Engineering an antibody Fv against a DUF1858 domain-containing protein

The starting design was an antibody Fv, made of a VH and a VL chain, that could not be placed on its target with any confidence. That target was a DUF1858 domain-containing protein from Calditrichota.

Target sequence: MKKQYNSTKKGYTMKITANMLIEDIVEQFPETIRPMQEMGVQCMVCGEPVWGTLEEKVKEKGMDNLEEIVQRLNDVVKNKEHVTEKGI

Starting design: VH: QVQLVQSGSELKKPGASVKVSCKASGYTRKLASMHWVRQAPGQGLEWMGWIELVLGEPTYADDFKGRFVFSLDTSVSTAYLQISSLKAEDTAVYYCARVNTRLFSFAYWGQGTLVTVSS VL: DIVMTQSPLSLPVTPGEPASISCKSSQSLFHSDYNKNFLAWYLQKPGQSPQLLIYWASNRASGVPDRFSGSGSGTDFTLKISRVEAEDVGVYYCKQQFALPAFGQGTKLEIK

The two are predicted to dock like this:
Amino acid sequence: MKKQYNSTKKGYTMKITANMLIEDIVEQFPETIRPMQEMGVQCMVCGEPVWGTLEEKVKEKGMDNLEEIVQRLNDVVKNKEHVTEKGI
Amino acid sequence: QVQLVQSGSELKKPGASVKVSCKASGYTRKLASMHWVRQAPGQGLEWMGWIELVLGEPTYADDFKGRFVFSLDTSVSTAYLQISSLKAEDTAVYYCARVNTRLFSFAYWGQGTLVTVSS
Amino acid sequence: DIVMTQSPLSLPVTPGEPASISCKSSQSLFHSDYNKNFLAWYLQKPGQSPQLLIYWASNRASGVPDRFSGSGSGTDFTLKISRVEAEDVGVYYCKQQFALPAFGQGTKLEIK
């Protein structure tokens, strides 16, 4: 029997969703930067996050694999505990 | 209100090292970059590079690969520029600057740090 | 690398008269994803840090008087001051951020 993932197995606890801002994704999950760029989703310009949601950027690029991208990014973060502290 | 406050002026001899600090204050997002800009006396602005604040990875302009090192101490919201093996030609004002993410332009500048290298 | 070329490099003006500064880039600064030109103008007044004046070629930064205007697209950009005032003295720089940032040489504006 496969062990339950911390967040992805429950479905309702996906850490990354299509409607999240790219700036929020990369700030909370910086390990997603390289995978996004490798998949053709430009998330950084001149050291700064791009505008818009993941869905908006994927659609701007004419890509039709949004759900695959979302799943791939969630796979990248599923084995890592993330600090969720609010700003100080 | 976002502010960048740099360390004070430095007088150094050739061959020494210097470390310029740039402390950010005010509400800012963690994900950003800090840029460094040099201005030699009577000269124009020269982009030196940036350090990415999430991964801590520096990018240097070609002329600044070598003796120039960018670093961070995120615990005190401070970026550093270190210059080793100082030469007289390193005499300049060094600025830190940050991009406003909505404008993609240097909206925030430190006051500058004069480094003078003289024998 | 994108080369930024300003002209003139020295600009003496009579107070109350207009001023115009040209900035040309070696390649287009238009970014289609943003529908914007990644060109900014900065003013460095004597003894001060540079300050942002214009972003995206034509947008005035907060607090910048409306006598300053930017225009242009692609490779050719212009900063205009409709009526120069004494406080406008300083060095004006264009800068691109389409690729790794690069400044123009600067234009020194002086009152004559």
């Amino acid at each position: 029997m496969k062990k339950q993932y911390n967040s992805t197995k429950k479905g309702y606890t996906m850490k990354i969703t299509a409607n999240m801002l790219i700036e929020d994704i990369v700030e909370q999950f910086p390990e997603t930067i390289r995978p996004m760029q490798e998949m053709g989703v430009q998330c950084m310009v001149c050291g700064e996050p791009v505008w818009g949601t993941l869905e908006e950027k994927v659609k701007e690029k004419g890509m039709d694999n949004l759900e695959e991208i979302v799943q791939r990014l969630n796979d990248v973060v599923k084995n890592k505990e993330h600090v969720t502290e609010k700003g100080i | 209100q976002v502010q960048l406050v740099q360390s004070g002026s430095e007088l150094k001899k050739p061959g020494a090292s210097v470390k310029v600090s740039c402390k950010a204050s005010g509400y800012t997002r963690k994900l950003a970059s800090m840029h460094w800009v040099r201005q030699a006396p009577g000269q124009g602005l020269e982009w030196m590079g940036w350090i990415e604040l999430v991964l801590g990875e520096p990018t240097y302009a070609d002329d600044f690969k070598g003796r120039f090192v960018f670093s961070l101490d995120t615990s005190v919201s401070t970026a550093y520029l270190q210059i080793s093996s100082l030469k007289a030609e390193d005499t300049a004002v060094y600025y830190c600057a940050r991009v406003n993410t909505r404008l993609f332009s240097f909206a925030y500048w430190g006051q500058g740090t004069l480094v003078t290298v003289s024998s | 690398d994108i080369v930024m070329t300003q002209s003139p490099l020295s600009l003496p003006v009579t107070p109350g008269e207009p001023a115009s500064i040209s900035c040309k880039s070696s390649q287009s600064l238009f970014h289609s994803d943003y529908n914007k030109n990644f060109l900014a103008w900065y003013l460095q007044k004597p003894g001060q840090s540079p300050q942002l004046l214009i972003y995206w070629a034509s947008n005035r930064a907060s607090g910048v008087p409306d006598r300053f205007s930017g225009s242009g697209s692609g490779t050719d950009f212009t900063l205009k001051i409709s009526r120069v005032e004494a406080e406008d003295v300083g060095v004006y720089y264009c800068k691109q951020q389409f690729a790794l940032p690069a400044f123009g040489q600067g234009t020194k504006l002086e009152i004559k």

All structures and binding effects described here were predicted by computation, and none was measured. Residues are numbered sequentially along each chain, not by an antibody scheme. Binder residues carry the label VH or VL, and unlabelled residues belong to the target. Each mutant was built on, and compared with, the best design so far, called the template.

1. The edit VH L31V shortened a leucine in CDR-H1, whose partners were unknown for want of a reliable starting pose. With this modification, predicted affinity rose sharply, and the mutant became the template. The valine rested against V26, M44 and P49, and its backbone formed a hydrogen bond to E27. A compact, β-branched side chain probably suited this hydrophobic patch, or the shape of its own loop, better than leucine did.

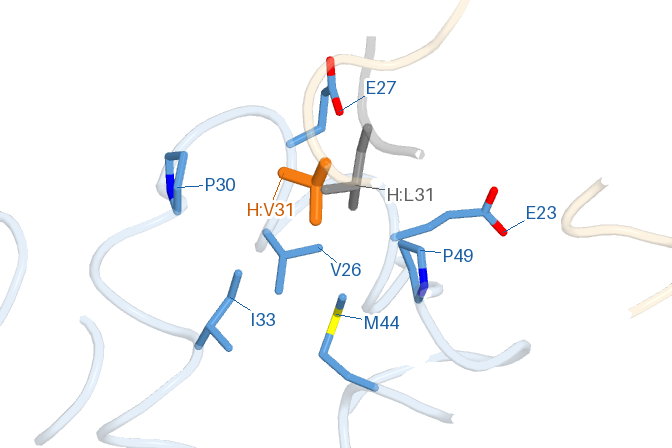
VH L31V is shown near V26, E27, M44 and P49, with the old side chain gray, the new one orange and target residues blue. Only one of the repeated predictions is pictured each time, with dashes for its possible hydrogen bonds; a bond that most other predictions lack is treated as absent in the text.

2. VH K30D and VH A32G flanked the new valine. The lysine had lain against E27 and bonded to it through its backbone, while the alanine had grazed G47 and E48. Predicted affinity improved over the template, and both edits were kept. The glycine lightly touched G47, E48 and P49, and VH E52 gained contact with M44. However, the aspartate put a like charge near E27, VH R29 lost a hydrogen bond to the E23 backbone and its packing against E27, and VH V31 lost its bond to E27. Room or flexibility from glycine may have outweighed these costs, but neither edit was tested alone.

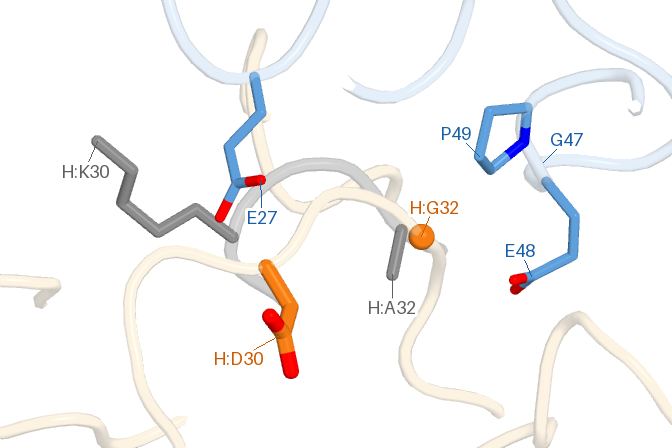
VH K30D and VH A32G are shown with E27, G47, E48 and P49.

3. VH G32R put arginine in place of the glycine that skirted G47, E48 and P49. Versus the template, the mutant was predicted to bind far worse, and it was discarded. No dependable pose remained. Although E48 offered an opposite charge, there was probably too little room for so long a side chain.

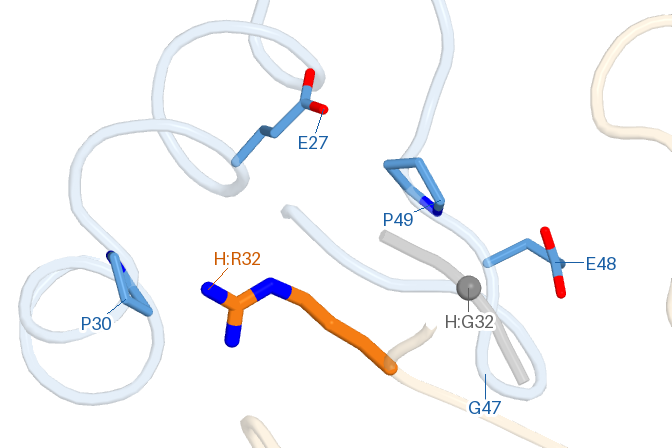
VH G32R is laid onto the template's pose beside E27, P30, G47, E48 and P49.

4. VH E52L and VH V54T altered CDR-H2, where the glutamate had contacted M44 and the valine P30. Adding the pair was expected to tighten binding, and this mutant became the template. The leucine settled against G47 and the threonine against I33, while VH S33 gained hydrogen bonds to the G47 backbone, including one from its own backbone. Removing a charge from beside a largely nonpolar surface may have let the target loop seat more closely, though the two edits were not separated.

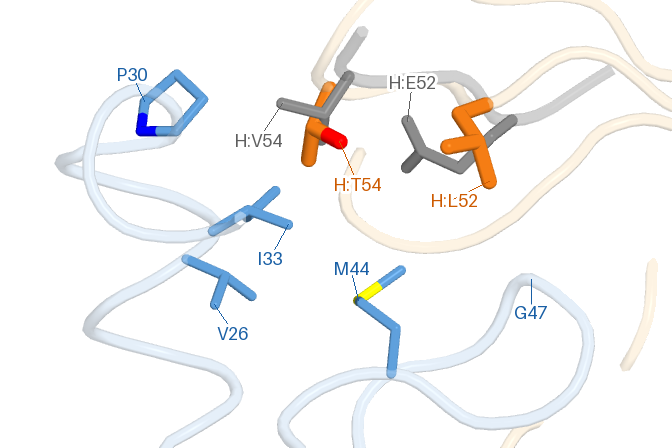
VH E52L and VH V54T are shown with V26, P30, I33, M44 and G47.

5. VH L103Q in CDR-H3 was paired with VL A99T in CDR-L3. The leucine had made no lasting contact with the target, and the alanine had only brushed C46. Computationally, the mutant bound comparably to the template, which was retained. The glutamine found no steady partner, the threonine still brushed C46, and VH V31 lost contact with V26. Both edited sites seemed peripheral enough to accept polar groups.

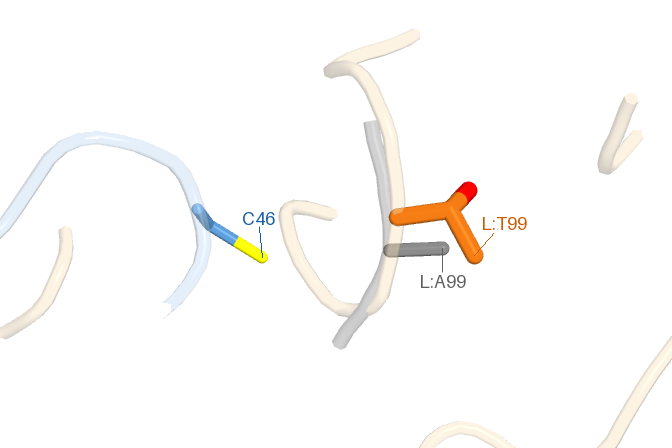
VL A99T is shown beside C46.

6. VL A99M placed a longer side chain at the same site, on the fringe of C46. Through this change, predicted affinity held roughly steady, and the edit was not adopted. Methionine made only the glancing contact that alanine had made, suggesting that its extra length found no pocket to fill.

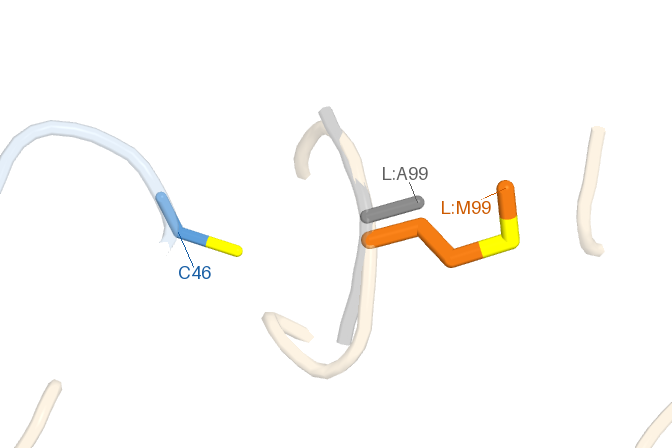
VL A99M is shown beside C46.

7. VH V31Y introduced an aromatic ring where valine had lain against V26, E27 and P49. Predicted affinity was retained at about the template's level, and valine stayed. The tyrosine kept E27 and P49 but exchanged V26 for E23, while VL Q97 came to rest against C46. Since this large residue was tolerated, size alone was unlikely to explain the poor showing of the original leucine.

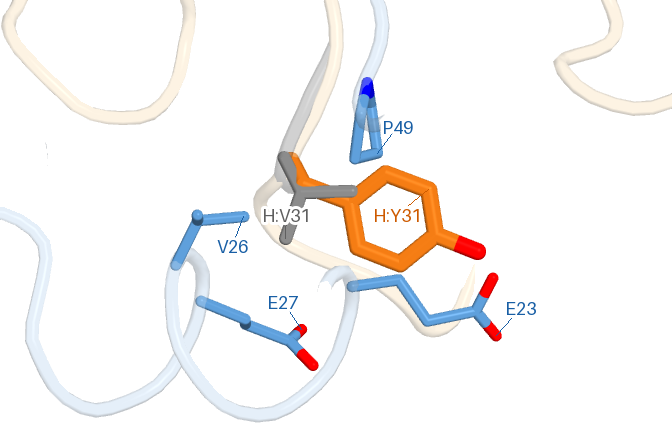
VH V31Y is shown with E23, V26, E27 and P49.

8. VH G32R was tried on the template that now carried the CDR-H2 edits, with the glycine still just reaching G47, E48 and P49. Against this template, it was predicted to bind far worse and was dropped. Once again the Fv could not be placed reliably, so the changes in CDR-H2 had apparently opened no space for arginine.

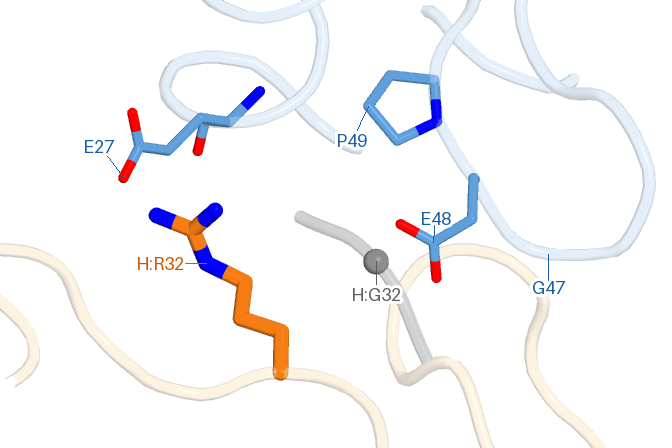
VH G32R is laid onto the template's pose beside E27, G47, E48 and P49.

9. VH D30A and VH S33D moved a negative charge along CDR-H1. The aspartate had scarcely met E27, whereas the serine had nestled against G47 and formed hydrogen bonds with both G47 and E48. Together the edits were expected to make binding much weaker, and they were rejected. No credible pose emerged. The likelier cause was VH S33D, which would put a carboxylate beside E48 and remove a hydrogen-bond donor, although it was not tested alone.

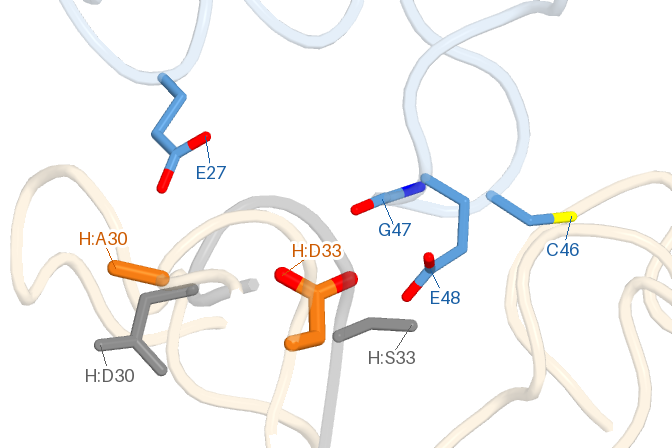
VH D30A and VH S33D are shown with E27, C46, G47 and E48.

10. VH W50L in CDR-H2 and VL Y34V in CDR-L1 exchanged two aromatic residues for aliphatic ones. The tryptophan had covered C46 and G47, and the tyrosine had leaned on W51. In the computation, the mutant bound very unfavorably compared with the template and was set aside. It had no well-defined position on the target. The smaller side chains probably could not replace the broad ring surfaces, but this pair did not reveal each edit's share.

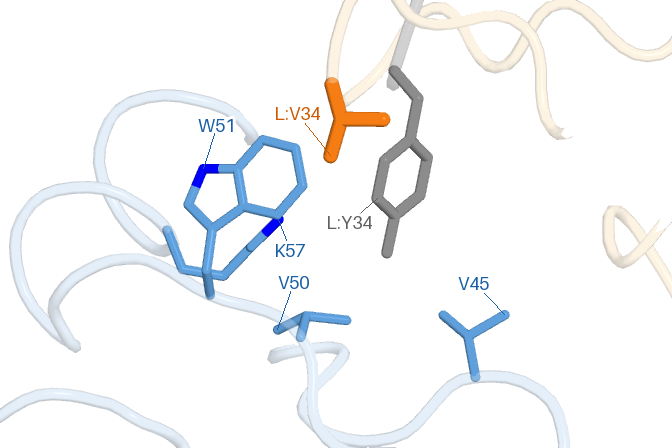
VL Y34V is shown with V45, V50, W51 and K57.

11. VH G32R was combined with VH F104L. The glycine had bordered G47, E48 and P49, and the CDR-H3 phenylalanine had pressed against V45, E48 and W51. With these modifications, predicted affinity fell steeply, and the template stood. No trustworthy pose was found. Because the arginine alone had already done the same, little could be learned about the leucine.

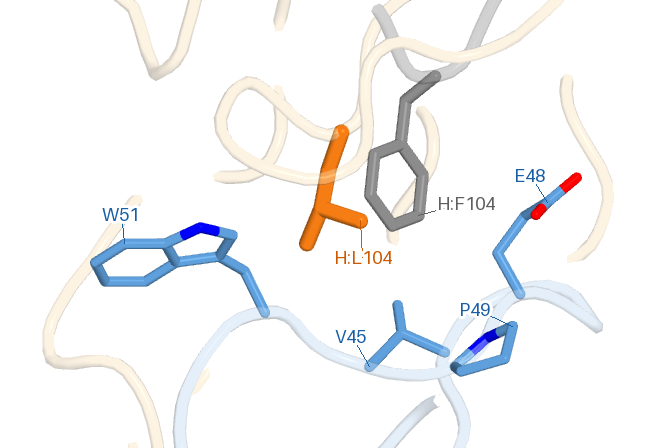
VH F104L is shown with V45, E48, P49 and W51.

12. VH L55I in CDR-H2 accompanied VL Q97K in CDR-L3. The leucine had spanned P30 and I33, and the glutamine had grazed C46. Predicted affinity was diminished versus the template, and neither edit was kept. The lysine formed a hydrogen bond to the C46 backbone, but the isoleucine reached only P30, and VH T54 also lost I33. Uncovering I33, or bringing a charge into the interface, may have cost more than the new bond returned.

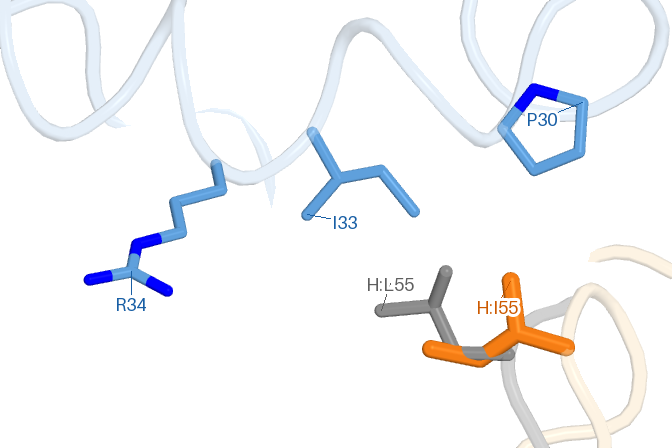
VH L55I is shown with P30, I33 and R34.

13. VH S33Y replaced the serine that was hydrogen-bonded to G47 and E48. Versus the template, it was predicted to bind far worse and was discarded. The complex no longer had a reliable arrangement. Tyrosine also has a hydroxyl, but carries it at the end of a bulky ring, which probably kept the two backbones from meeting.

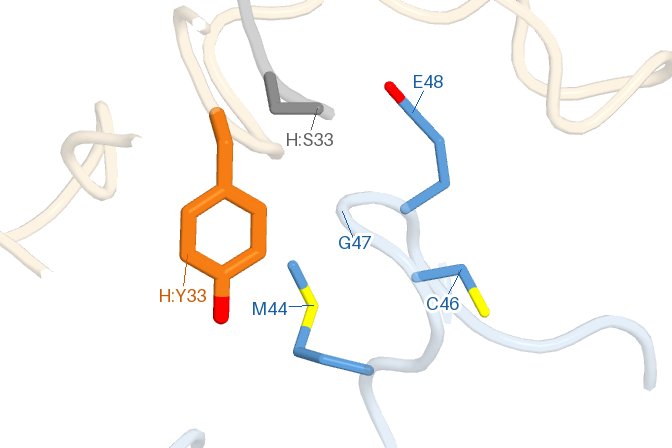
VH S33Y is shown with M44, C46, G47 and E48.

14. VH G32A and VH L55R changed the glycine beside G47, E48 and P49 and the leucine lying over P30 and I33. Adding them was expected to weaken binding greatly, so the template was unchanged. The mutant could not be positioned with confidence. A methyl group may have crowded the target loop, and arginine may have been ill suited to a nonpolar patch next to the positive R34. Either or both could have been responsible.

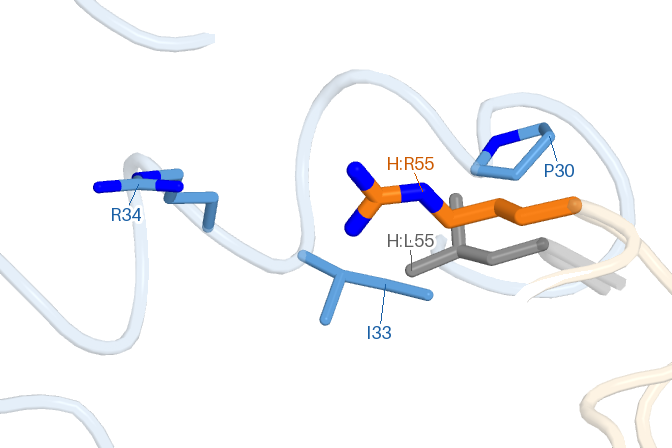
VH L55R is shown with P30, I33 and R34.

15. VL Y34V, now made alone, replaced the tyrosine that leaned on W51. Computationally, the mutant bound far less favorably than the template and was rejected. The valine hardly reached W51, VH F104 lost its packing against V45 and W51, and VH V31 lost V26. The tyrosine thus appeared to support the seating of VH as well as making its own contact. This edit alone could have accounted for a large drop in mutant 10.

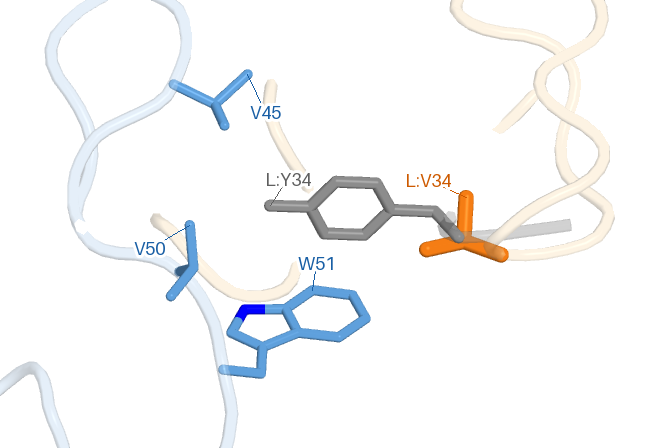
VL Y34V is shown with V45, V50 and W51.

16. VH G32A was paired with VH F104L, altering the glycine near G47, E48 and P49 and the ring against V45, E48 and W51. Through these edits, predicted affinity fell sharply, and neither was carried forward. The alanine brushed G47 and E48, and the leucine held only E48. VH T101 lost its backbone hydrogen bond to W51, and VH T54 moved from I33 to P30. New contacts, of VH L53 with I88 and VL Y34 with V50, evidently did not compensate. The pattern suggested a shifted interface, to which either edit could have contributed.

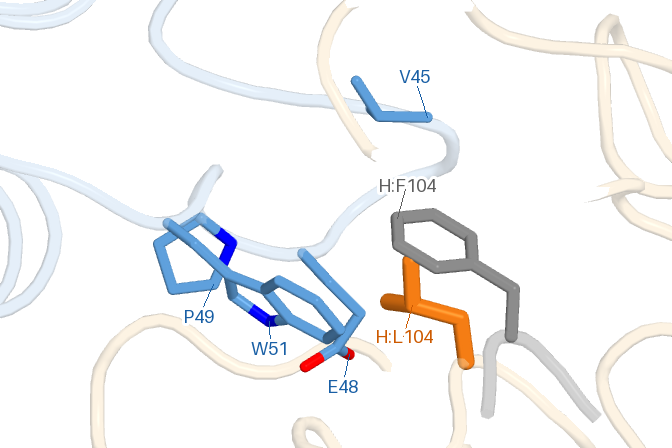
VH F104L is shown with V45, E48, P49 and W51.

17. VH G32K came with the reversion VH T54V. The glycine had skirted G47, E48 and P49, and the threonine had rested on I33. Predicted affinity was greatly diminished versus the template, and the mutant was dropped. No convincing pose survived. Lysine probably met the same shortage of room as arginine, though an effect of the valine could not be excluded.

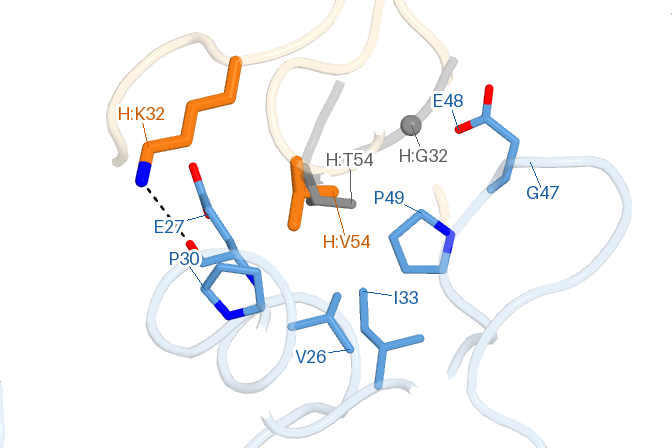
VH G32K and VH T54V are shown with P30, I33, G47, E48 and P49.

18. VH F104R put arginine in place of the ring that contacted V45, E48 and W51. Relative to the template, it was predicted to bind worse and was not kept. The arginine lay against E48 and formed hydrogen bonds to the backbones of V45, E48 and P49, but the packing against V45 and W51 was gone, and VH T54 lost I33. Polar bonds, which compete with water, apparently did not repay the loss of aromatic packing.

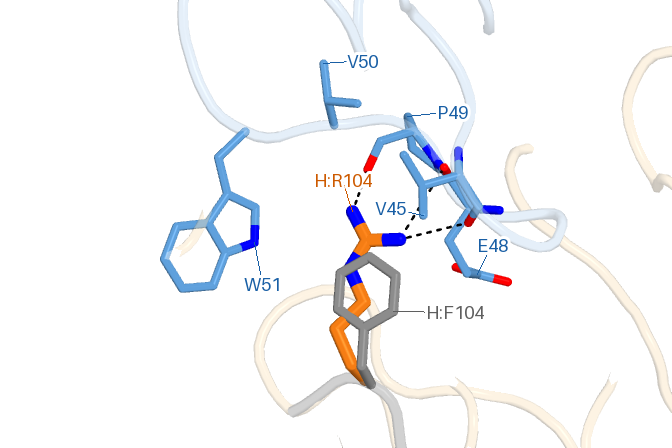
VH F104R is shown with V45, E48, P49, V50 and W51.

The best design overall was mutant 4, which carried VH K30D, VH L31V, VH A32G, VH E52L and VH V54T, with VL unchanged. It was predicted to bind far better than the starting design, although its interface was modelled with only moderate confidence.

Final design: VH: QVQLVQSGSELKKPGASVKVSCKASGYTRDVGSMHWVRQAPGQGLEWMGWILLTLGEPTYADDFKGRFVFSLDTSVSTAYLQISSLKAEDTAVYYCARVNTRLFSFAYWGQGTLVTVSS VL: DIVMTQSPLSLPVTPGEPASISCKSSQSLFHSDYNKNFLAWYLQKPGQSPQLLIYWASNRASGVPDRFSGSGSGTDFTLKISRVEAEDVGVYYCKQQFALPAFGQGTKLEIK

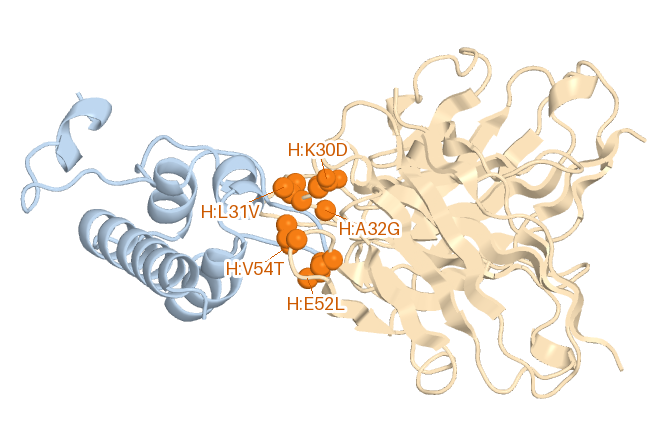
The final complex is shown with the target pale blue, the binder pale orange and the side chains that differ from the start as orange spheres.

The predictions favored a binder that fitted closely around the target loop from V45 to W51. This called for small residues in CDR-H1, with VH G32 leaving room and VH S33 bonding to G47 and E48. Nearby, VH W50 and VH L52 covered G47, while VH V99 and VH T101 engaged E48. Around W51 the predictions favored aromatic rings at VL Y34 and VH F104, joined by the untested VL W56.

On the neighboring helices, they favored valine or tyrosine at VH position 31, and VH T54 and VH L55 over the patch formed by I33 and P30. Modelled salt bridges, none probed by an edit, joined VH R29 to D24 and E27, VH E57 to R34, and VL D33 to K61. VH position 103 and VL position 99 tolerated the changes tried without benefit. The predictions argued against long side chains at VH position 32, bulk or probably negative charge at VH position 33, and loss of the rings that held W51.